# Mutating a nanobody against a bacterial DUF4123 domain

The surface this nanobody covered on its target, a bacterial DUF4123 domain-containing protein, was a patchwork of helices, strands and loops, with charged and hydrophobic side chains close together. No measured affinities back up this account: the structures and binding outcomes were all computed.

Target sequence: MHDAVERVLWSAGSQSQSKVFVILDSARDDIIYPRLAESDAQKGSLLIGDQARELAAVAPYLVELDQEDPFTQWLLDQGWGKSWGIFAESEATFIELRHHLRSFLRVGDENGKTLFFRYYDPRVIRVFFPICDSAQLRTMFGPVKQYFVEGEEGKTLIQYSMRDNKLVQNIIQL

Starting nanobody: QVQLVESGGGLVQVGGSLRLSCVVSGSIDFTIREGWYRQAPGKRREMVADIDQLGLTSYAGSVKGRFTISRDNAKKTSYLQMNNVKPEDTGVYYCRLISEGLYWGQGTQVTVSS

Here is the predicted structure of the unmutated complex.
């Protein structure tokens, strides 16, 4: 279990109504979906309709995490450093946050082609956030107070937040 | 009907190189991502490399610096360039496509011999 990561994720929640979530990429490892499906955690696919059903075992999932839940401990023990997902802190309800997180899964390019944006992959978001302008940052954060992203090979934890319409990045050595 | 066809597998000497190809046939509306997976006897299938619609790549630690995934959009083909191969690279290699559905190729055997 990664006690240092756990302490950072829940360090702010003792004084607020904030909750901790993971955006979990089931496509990363075949063991993810079965463990998520059997857990009691509040969870939902970011896909909808027929795609959510057909891609259930490989979909990105929003999962509300309880610090003491065995699922949370399993996730941190097995998944940290393996690009299984990113974490978010928010005071939003599960439903509100899911709507937010779905709103930028699909983006258009300059030719009108729809692209699928895998922002929940730590390797993607680490490249994307530093090049965002203020409008893109406002879009990505919305009701999210902080995103927490593993650094390469899980050796660091990166806290992303927004202050004065600019990205704030804090890197914690683990 | 969407089909994935791997090619390029076979025997390769330790330290040698091999290039695998995966051709996607059929009509696809969009791609979430493509990847290469491998399975050695008695082991779980593991991710080797993937590439998304934006061209961003990722690799398993065991192949970083040795393998390269790339894509030719016009040919609807992904490639896995395997350099400096090791005995532990032996296994069946599968391409996988996540799009409207989940599609796997039938696999191609790679055998690294000394």
């Amino acid at each position: 279990m990664h006690d240092a990561v756990e302490r950072v994720l829940w360090s702010a929640g003792s004084q607020s109504q904030s909750k901790v979530f993971v955006i979990l990429d089931s496509a990363r490892d075949d063991i993810i979906y079965p463990r998520l499906a059997e857990s009691d955690a509040q969870k939902g696919s970011l896909l909808i309709g027929d795609q959510a059903r057909e891609l259930a075992a490989v979909a990105p999932y929003l999962v509300e995490l309880d610090q003491e839940d065995p699922f949370t401990q399993w996730l941190l023990d097995q998944g940290w450093g393996k690009s299984w997902g990113i974490f978010a802190e928010s005071e939003a309800t599960f439903i509100e946050l899911r709507h937010h997180l779905r709103s930028f899964l699909r983006v258009g390019d300059e030719n009108g082609k729809t692209l699928f944006f895998r922002y929940y992959d730590p390797r993607v978001i680490r490249v994307f956030f530093p090049i965002c302008d203020s409008a893109q940052l406002r879009t990505m954060f919305g009701p999210v107070k902080q995103y927490f992203v593993e650094g390469e090979e899980g050796k660091t934890l990166i806290q992303y937040s927004m202050r004065d319409n600019k990205l704030v990045q804090n890197i914690i050595q683990l | 009907q969407v089909q994935l066809v791997e090619s390029g597998g076979g025997l390769v000497q330790v330290g040698g190189s091999l290039r695998l190809s995966c051709v996607v046939s059929g009509s696809i509306d969009f791609t979430i991502r493509e990847g290469w997976y491998r399975q050695a006897p008695g082991k779980r299938r593991e991710m080797v490399a993937d590439i998304d619609q934006l061209g961003l790549t990722s690799y398993a630690g065991s192949v970083k610096g040795r393998f390269t995934i790339s894509r030719d959009n016009a040919k609807k083909t992904s490639y896995l360039q395997m350099n400096n191969v090791k005995p532990e690279d032996t296994g069946v290699y599968y391409c996988r496509l996540i799009s409207e559905g989940l599609y796997w190729g039938q696999g191609t055997q790679v055998t690294v011999s000394s």

Numbering runs sequentially along each chain, with no antibody scheme. Each trial was built on the best design so far and compared with it.

## Trial 1: F30E

By the model's reckoning, F30E made a stronger binder than the starting design. In CDR1, the phenylalanine had rested against target R106, and the glutamate formed a salt bridge with it. Charge pairing probably suited that arginine better, although new contacts elsewhere, including binder D50 with target R118, may have helped. F30E was kept.

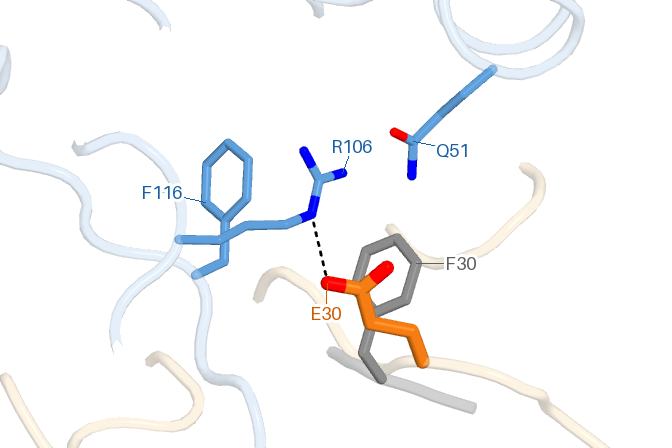
F30E beside target Q51, R106 and F116, with the old side chain gray, the new one orange and target residues blue. Each close-up shows one of several predicted models, with close polar atoms joined by dashes; the text goes by what most predictions agree on, which may be fewer bonds.

## Trial 2: G101K

G101K improved predicted binding. The CDR3 glycine had only grazed target L55, whereas the lysine lay against target E54. No salt bridge appeared, so the gain plausibly came from having a side chain that reached the helix. The mutation was carried forward, although binder L54 lost its contact with target F117.

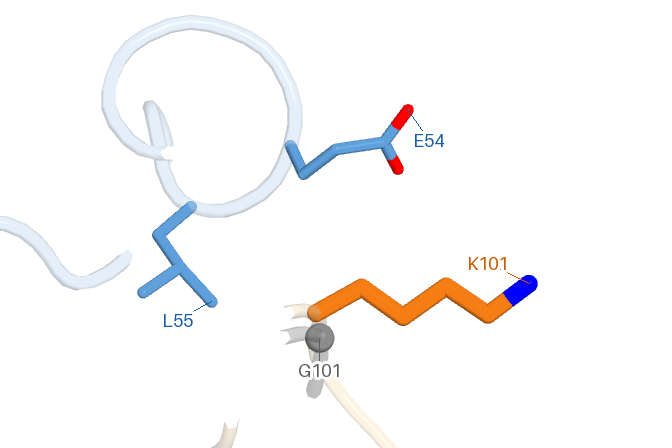
G101K with target E54 and L55.

## Trial 3: L54I

Once L54I was made, the binder was expected to grip about as tightly as the best design so far. The CDR2 leucine had merely brushed target L115, and the isoleucine made no consistent contact, so there was apparently little to lose. Leucine stayed.

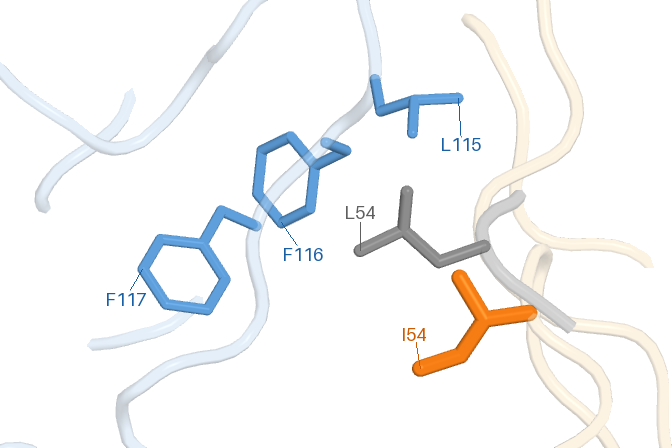
L54I near target L115, F116 and F117.

## Trial 4: R96T

The binder bearing R96T was predicted to stick less well. This CDR3 arginine had made only glancing contact with target A27 and V58, and the threonine lost even that. Binder S99 gained a backbone hydrogen bond to target Q51, so the contacts did not readily explain the decline. Arginine was retained.

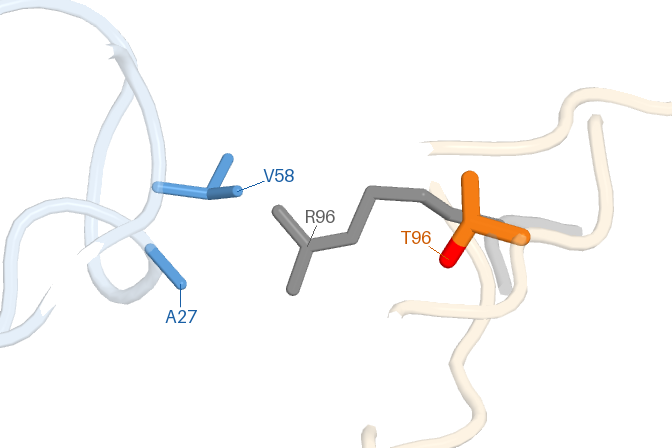
R96T with target A27 and V58.

## Trial 5: S58L

For S58L, the computed verdict was neutral. The CDR2 serine had hydrogen-bonded to target R123, while the leucine nestled against target R28, S83 and R123. The added packing may simply have offset the lost bond. The mutation was not adopted.

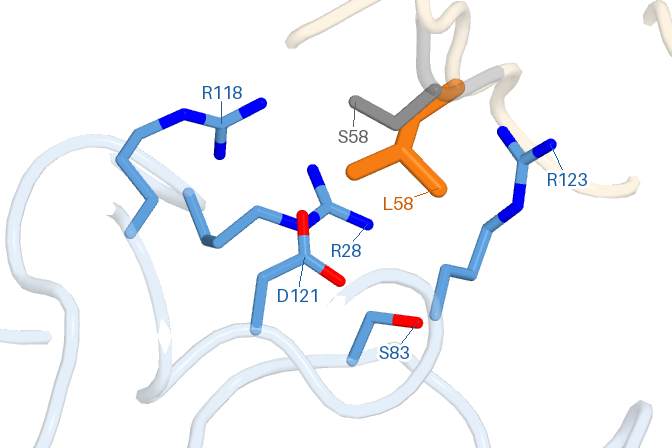
S58L among target R28, S83, R118, D121 and R123.

## Trial 6: D50L, L56I and Y59R

Introducing D50L, L56I and Y59R together gave looser predicted binding. In CDR2, L56 had sat against target V124, but the isoleucine only skimmed target D121, R123 and V124. Binder positions 50 and 59, previously without consistent contacts, now brushed target A27 and R28 respectively. Framework R44 also lost its salt bridge with target D29.

Poorer packing at 56 or an added positive charge near an arginine could have hurt, but no single mutation could be blamed. All were discarded.

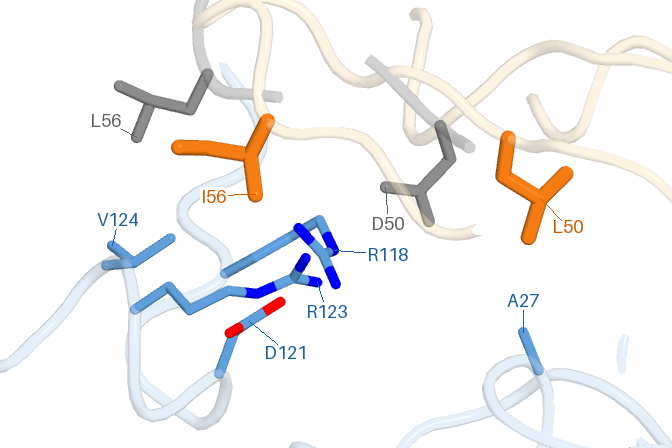
L56I and D50L with target A27, R118, D121, R123 and V124.

## Trial 7: R33L

The model rated the R33L variant a stronger binder than the best design so far. The CDR1 arginine had formed a salt bridge with target D25, but it also pressed its positive charge close to target R118. Leucine kept the packing against R118 without the repulsion. That relief seemingly outweighed losing both the D25 bridge and one between binder D52 and target R118. R33L was kept.

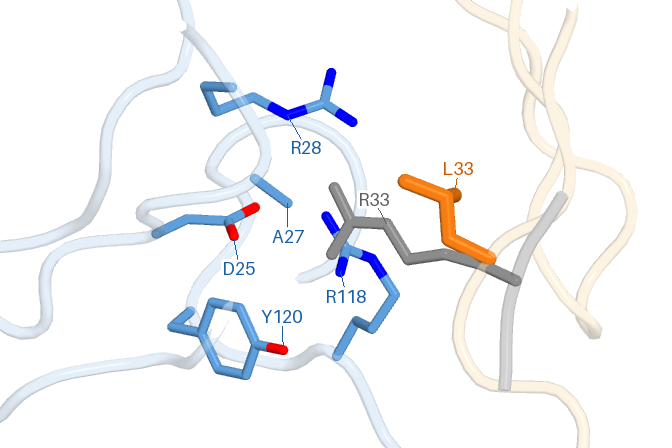
R33L with target D25, A27, R28, R118 and Y120.

## Trial 8: Q53P

Q53P strengthened modelled binding. The CDR2 glutamine had touched target L115 and hydrogen-bonded to the backbone of target F116. Proline gave up that bond and fitted against both residues, while binder L54 regained target F117. A compact nonpolar ring probably suited this hydrophobic strand, and it may also have stiffened the loop. Proline was carried forward.

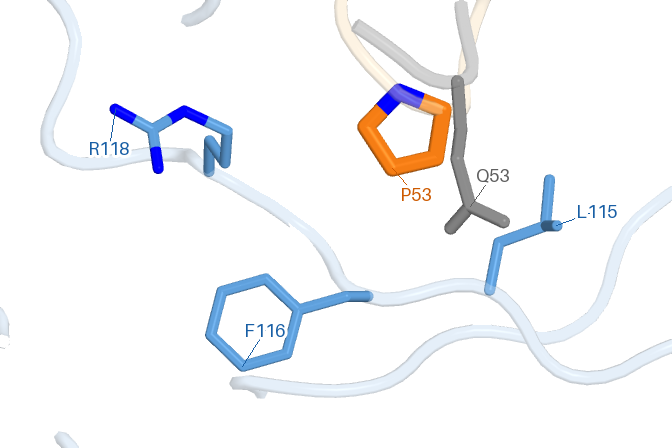
Q53P beside target L115, F116 and R118.

## Trial 9: E30Q

With E30Q in place, the predicted grip was looser. The CDR1 glutamate had a salt bridge with target R106, a hydrogen bond to target Q51 and contact with target F116. Glutamine hydrogen-bonded to R106 and the backbone of target T114, and spread across the neighboring strand, but lost the salt bridge and the Q51 bond. Together with trial 1, this suggested that the negative charge mattered more than broad contact. Glutamate stayed.

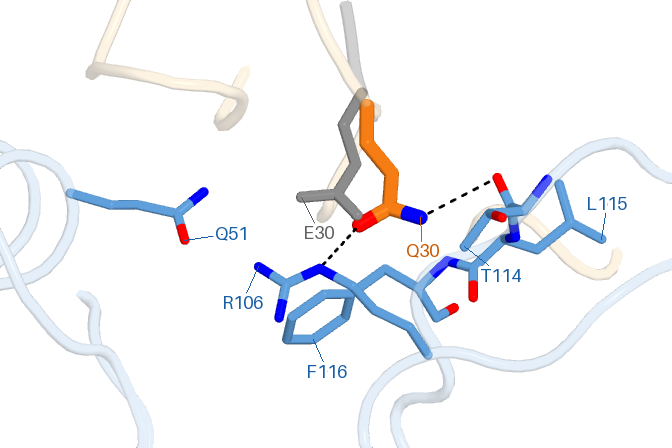
E30Q with target Q51, R106, T114, L115 and F116.

## Trial 10: L102D

The binder carrying L102D stuck less well in the prediction. The CDR3 leucine had lightly touched target L55 and V58, and the aspartate settled against V58. Placing a carboxylate on a hydrophobic surface without a charged partner likely cost more in lost hydration than the contact repaid. The mutation was dropped.

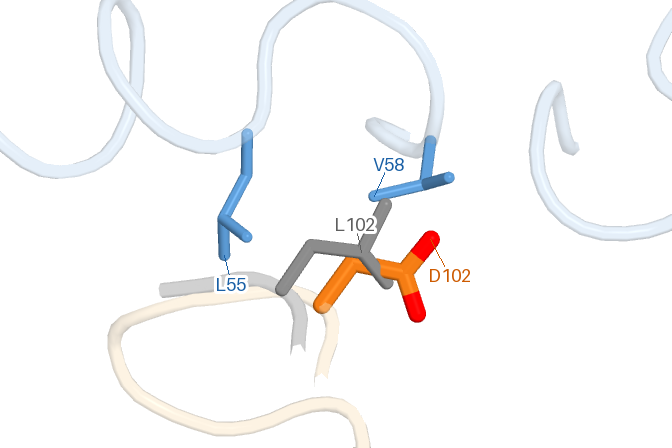
L102D with target L55 and V58.

## Trial 11: L33G

The computed verdict on L33G was strongly unfavorable. The CDR1 leucine had leaned on target R118, which glycine could scarcely reach, and a new backbone hydrogen bond from binder I32 to R118 did not compensate. Taken with trial 7, this implied that position 33 needed bulk without positive charge. Glycine may also have made the backbone too flexible. Leucine was retained.

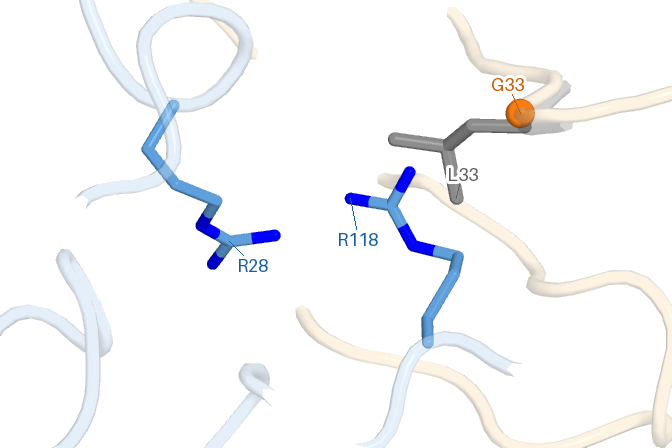
L33G with target R28 and R118.

## Trial 12: D29S, L54F and Y59T

Combining D29S, L54F and Y59T gave tighter predicted binding. In CDR2, L54 had contacted target F117, and the phenylalanine extended across target V107, L115 and F117. Binder position 29, in CDR1, had no lasting contact before or after, while position 59 lost a faint touch on target R123. Binder L56 gained packing against R123.

An aromatic ring covering a hydrophobic patch that isoleucine had missed was a plausible explanation, but L54F was never tested alone. All three mutations were kept.

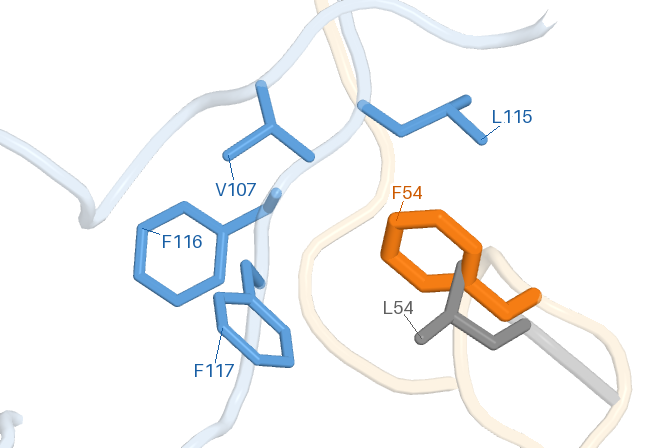
L54F with target V107, L115, F116 and F117.

## Trial 13: I32Y, T57A and K101N

By the model's estimate, I32Y, T57A and K101N together made a far weaker binder. In CDR1, I32 had rested on target F116. Tyrosine kept that contact, reached target L47 and L55, and hydrogen-bonded to target Q51 and R106, but binder E30 and S99 lost their bonds to Q51. Binder position 57 stayed off the interface, and N101 only grazed target E54 and L55, where lysine had packed against E54.

The tyrosine may have disturbed the existing polar network, or the shorter asparagine may have cost useful contact; the trial could not separate these. None was adopted.

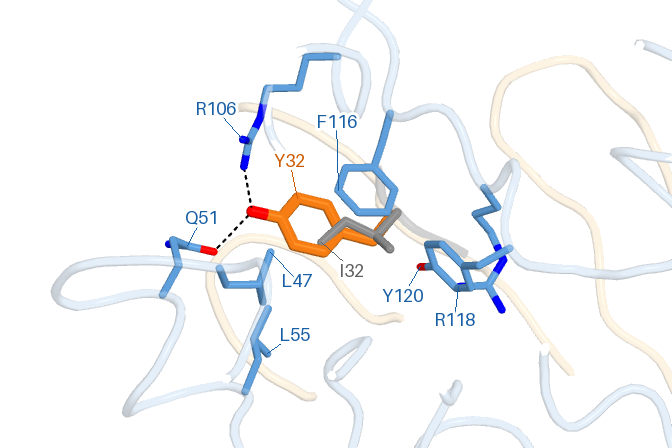
I32Y among target L47, Q51, L55, R106, F116, R118 and Y120.

## Trial 14: K101Y

K101Y left predicted binding essentially unchanged. The CDR3 tyrosine lay against target E54 just as lysine had, although binder S99 lost its backbone hydrogen bond to target Q51. Since a neutral residue served equally well and glycine had done worse, reach appeared more important here than charge. Lysine stayed.

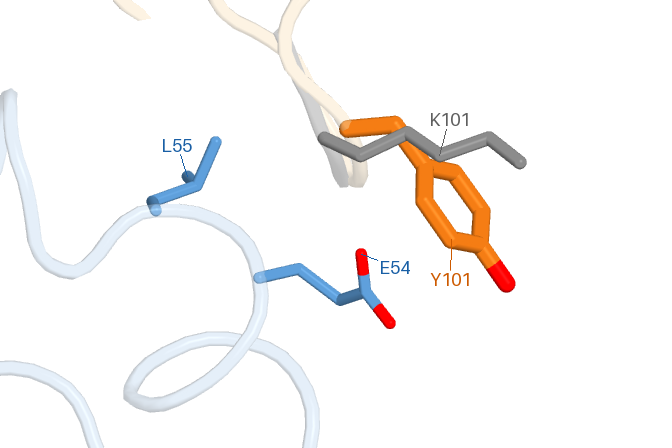
K101Y with target E54 and L55.

## Trial 15: P53Q

Once P53Q was made, the binder was expected to hold on more loosely. Restoring the CDR2 glutamine brought back the hydrogen bond to the backbone of target F116 and preserved contact with target L115, but sacrificed packing against F116. This mirrored trial 8 and supported a preference for proline even with F54 next door. Proline was retained.

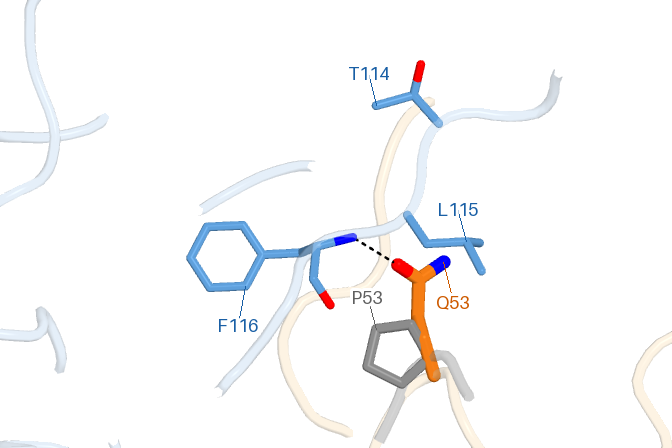
P53Q with target T114, L115 and F116.

## Trial 16: D50N, D52L and I98F

The binder bearing D50N, D52L and I98F was predicted to stick far less well. Beforehand, D50 in CDR2 had a salt bridge with target R28, D52 lightly touched target R118 and V124, and I98 in CDR3 sat against target L55 and V58. The variant could not be placed reliably on the target, so its new contacts were unknown. Removing acids beside target arginines or crowding position 98 were both possible causes. The set was discarded.

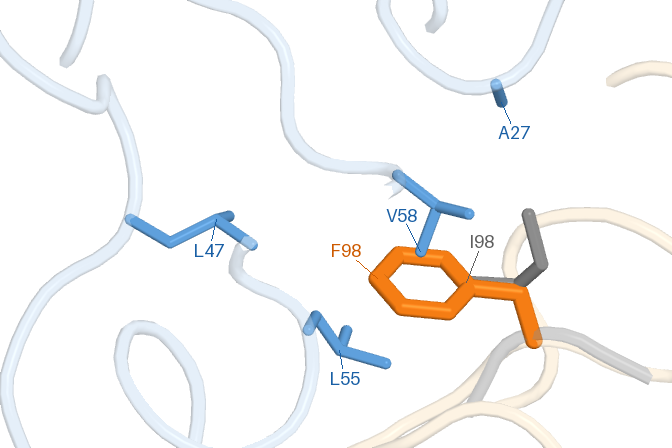
I98F with target A27, L47, L55 and V58, the variant laid onto the earlier design's pose.

## The final design and what the target favored

The best design overall came from trial 12 and carried D29S, F30E, R33L, Q53P, L54F, Y59T and G101K. It was predicted to bind far better than the start, with a confidently modelled interface.

Final nanobody: QVQLVESGGGLVQVGGSLRLSCVVSGSISETILEGWYRQAPGKRREMVADIDPFGLTSTAGSVKGRFTISRDNAKKTSYLQMNNVKPEDTGVYYCRLISEKLYWGQGTQVTVSS

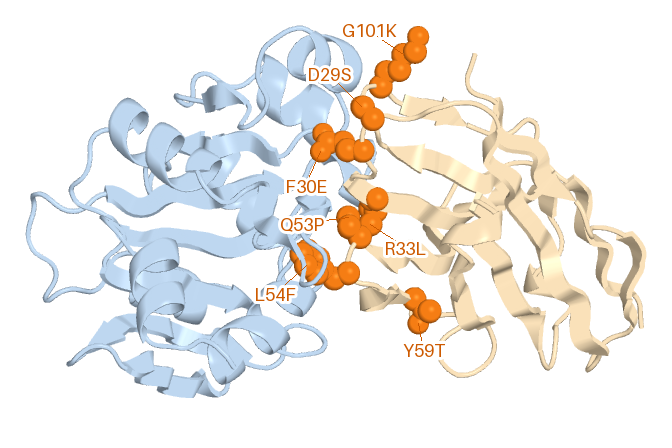
The final complex, with the target pale blue, the binder pale orange and side chains that differ from the start as orange spheres.

The predictions favored an acid at binder position 30 facing target R106, a bulky uncharged residue at 33 against target R118, and proline at 53 on target L115 and F116. Position 101 needed enough reach to meet target E54, with lysine or tyrosine serving equally. Phenylalanine at 54 covered target V107, L115 and F117, though its support came only from a combined trial.

Binder I32 on target F116, L56 on target R123 and V124, and I98 and L102 around target V58 supplied further packing. Salt bridges joined binder D50 to target R28 and binder R44 to target D29, and the S99 backbone bonded to target Q51. Most of these were never tested individually.

The predictions argued against neutralizing binder position 30, putting arginine or glycine at 33, placing an acid at 102, or swapping R96 for threonine. Overall, they favored acids paired with the target's arginines and nonpolar side chains on its hydrophobic patches, even at the cost of a hydrogen bond.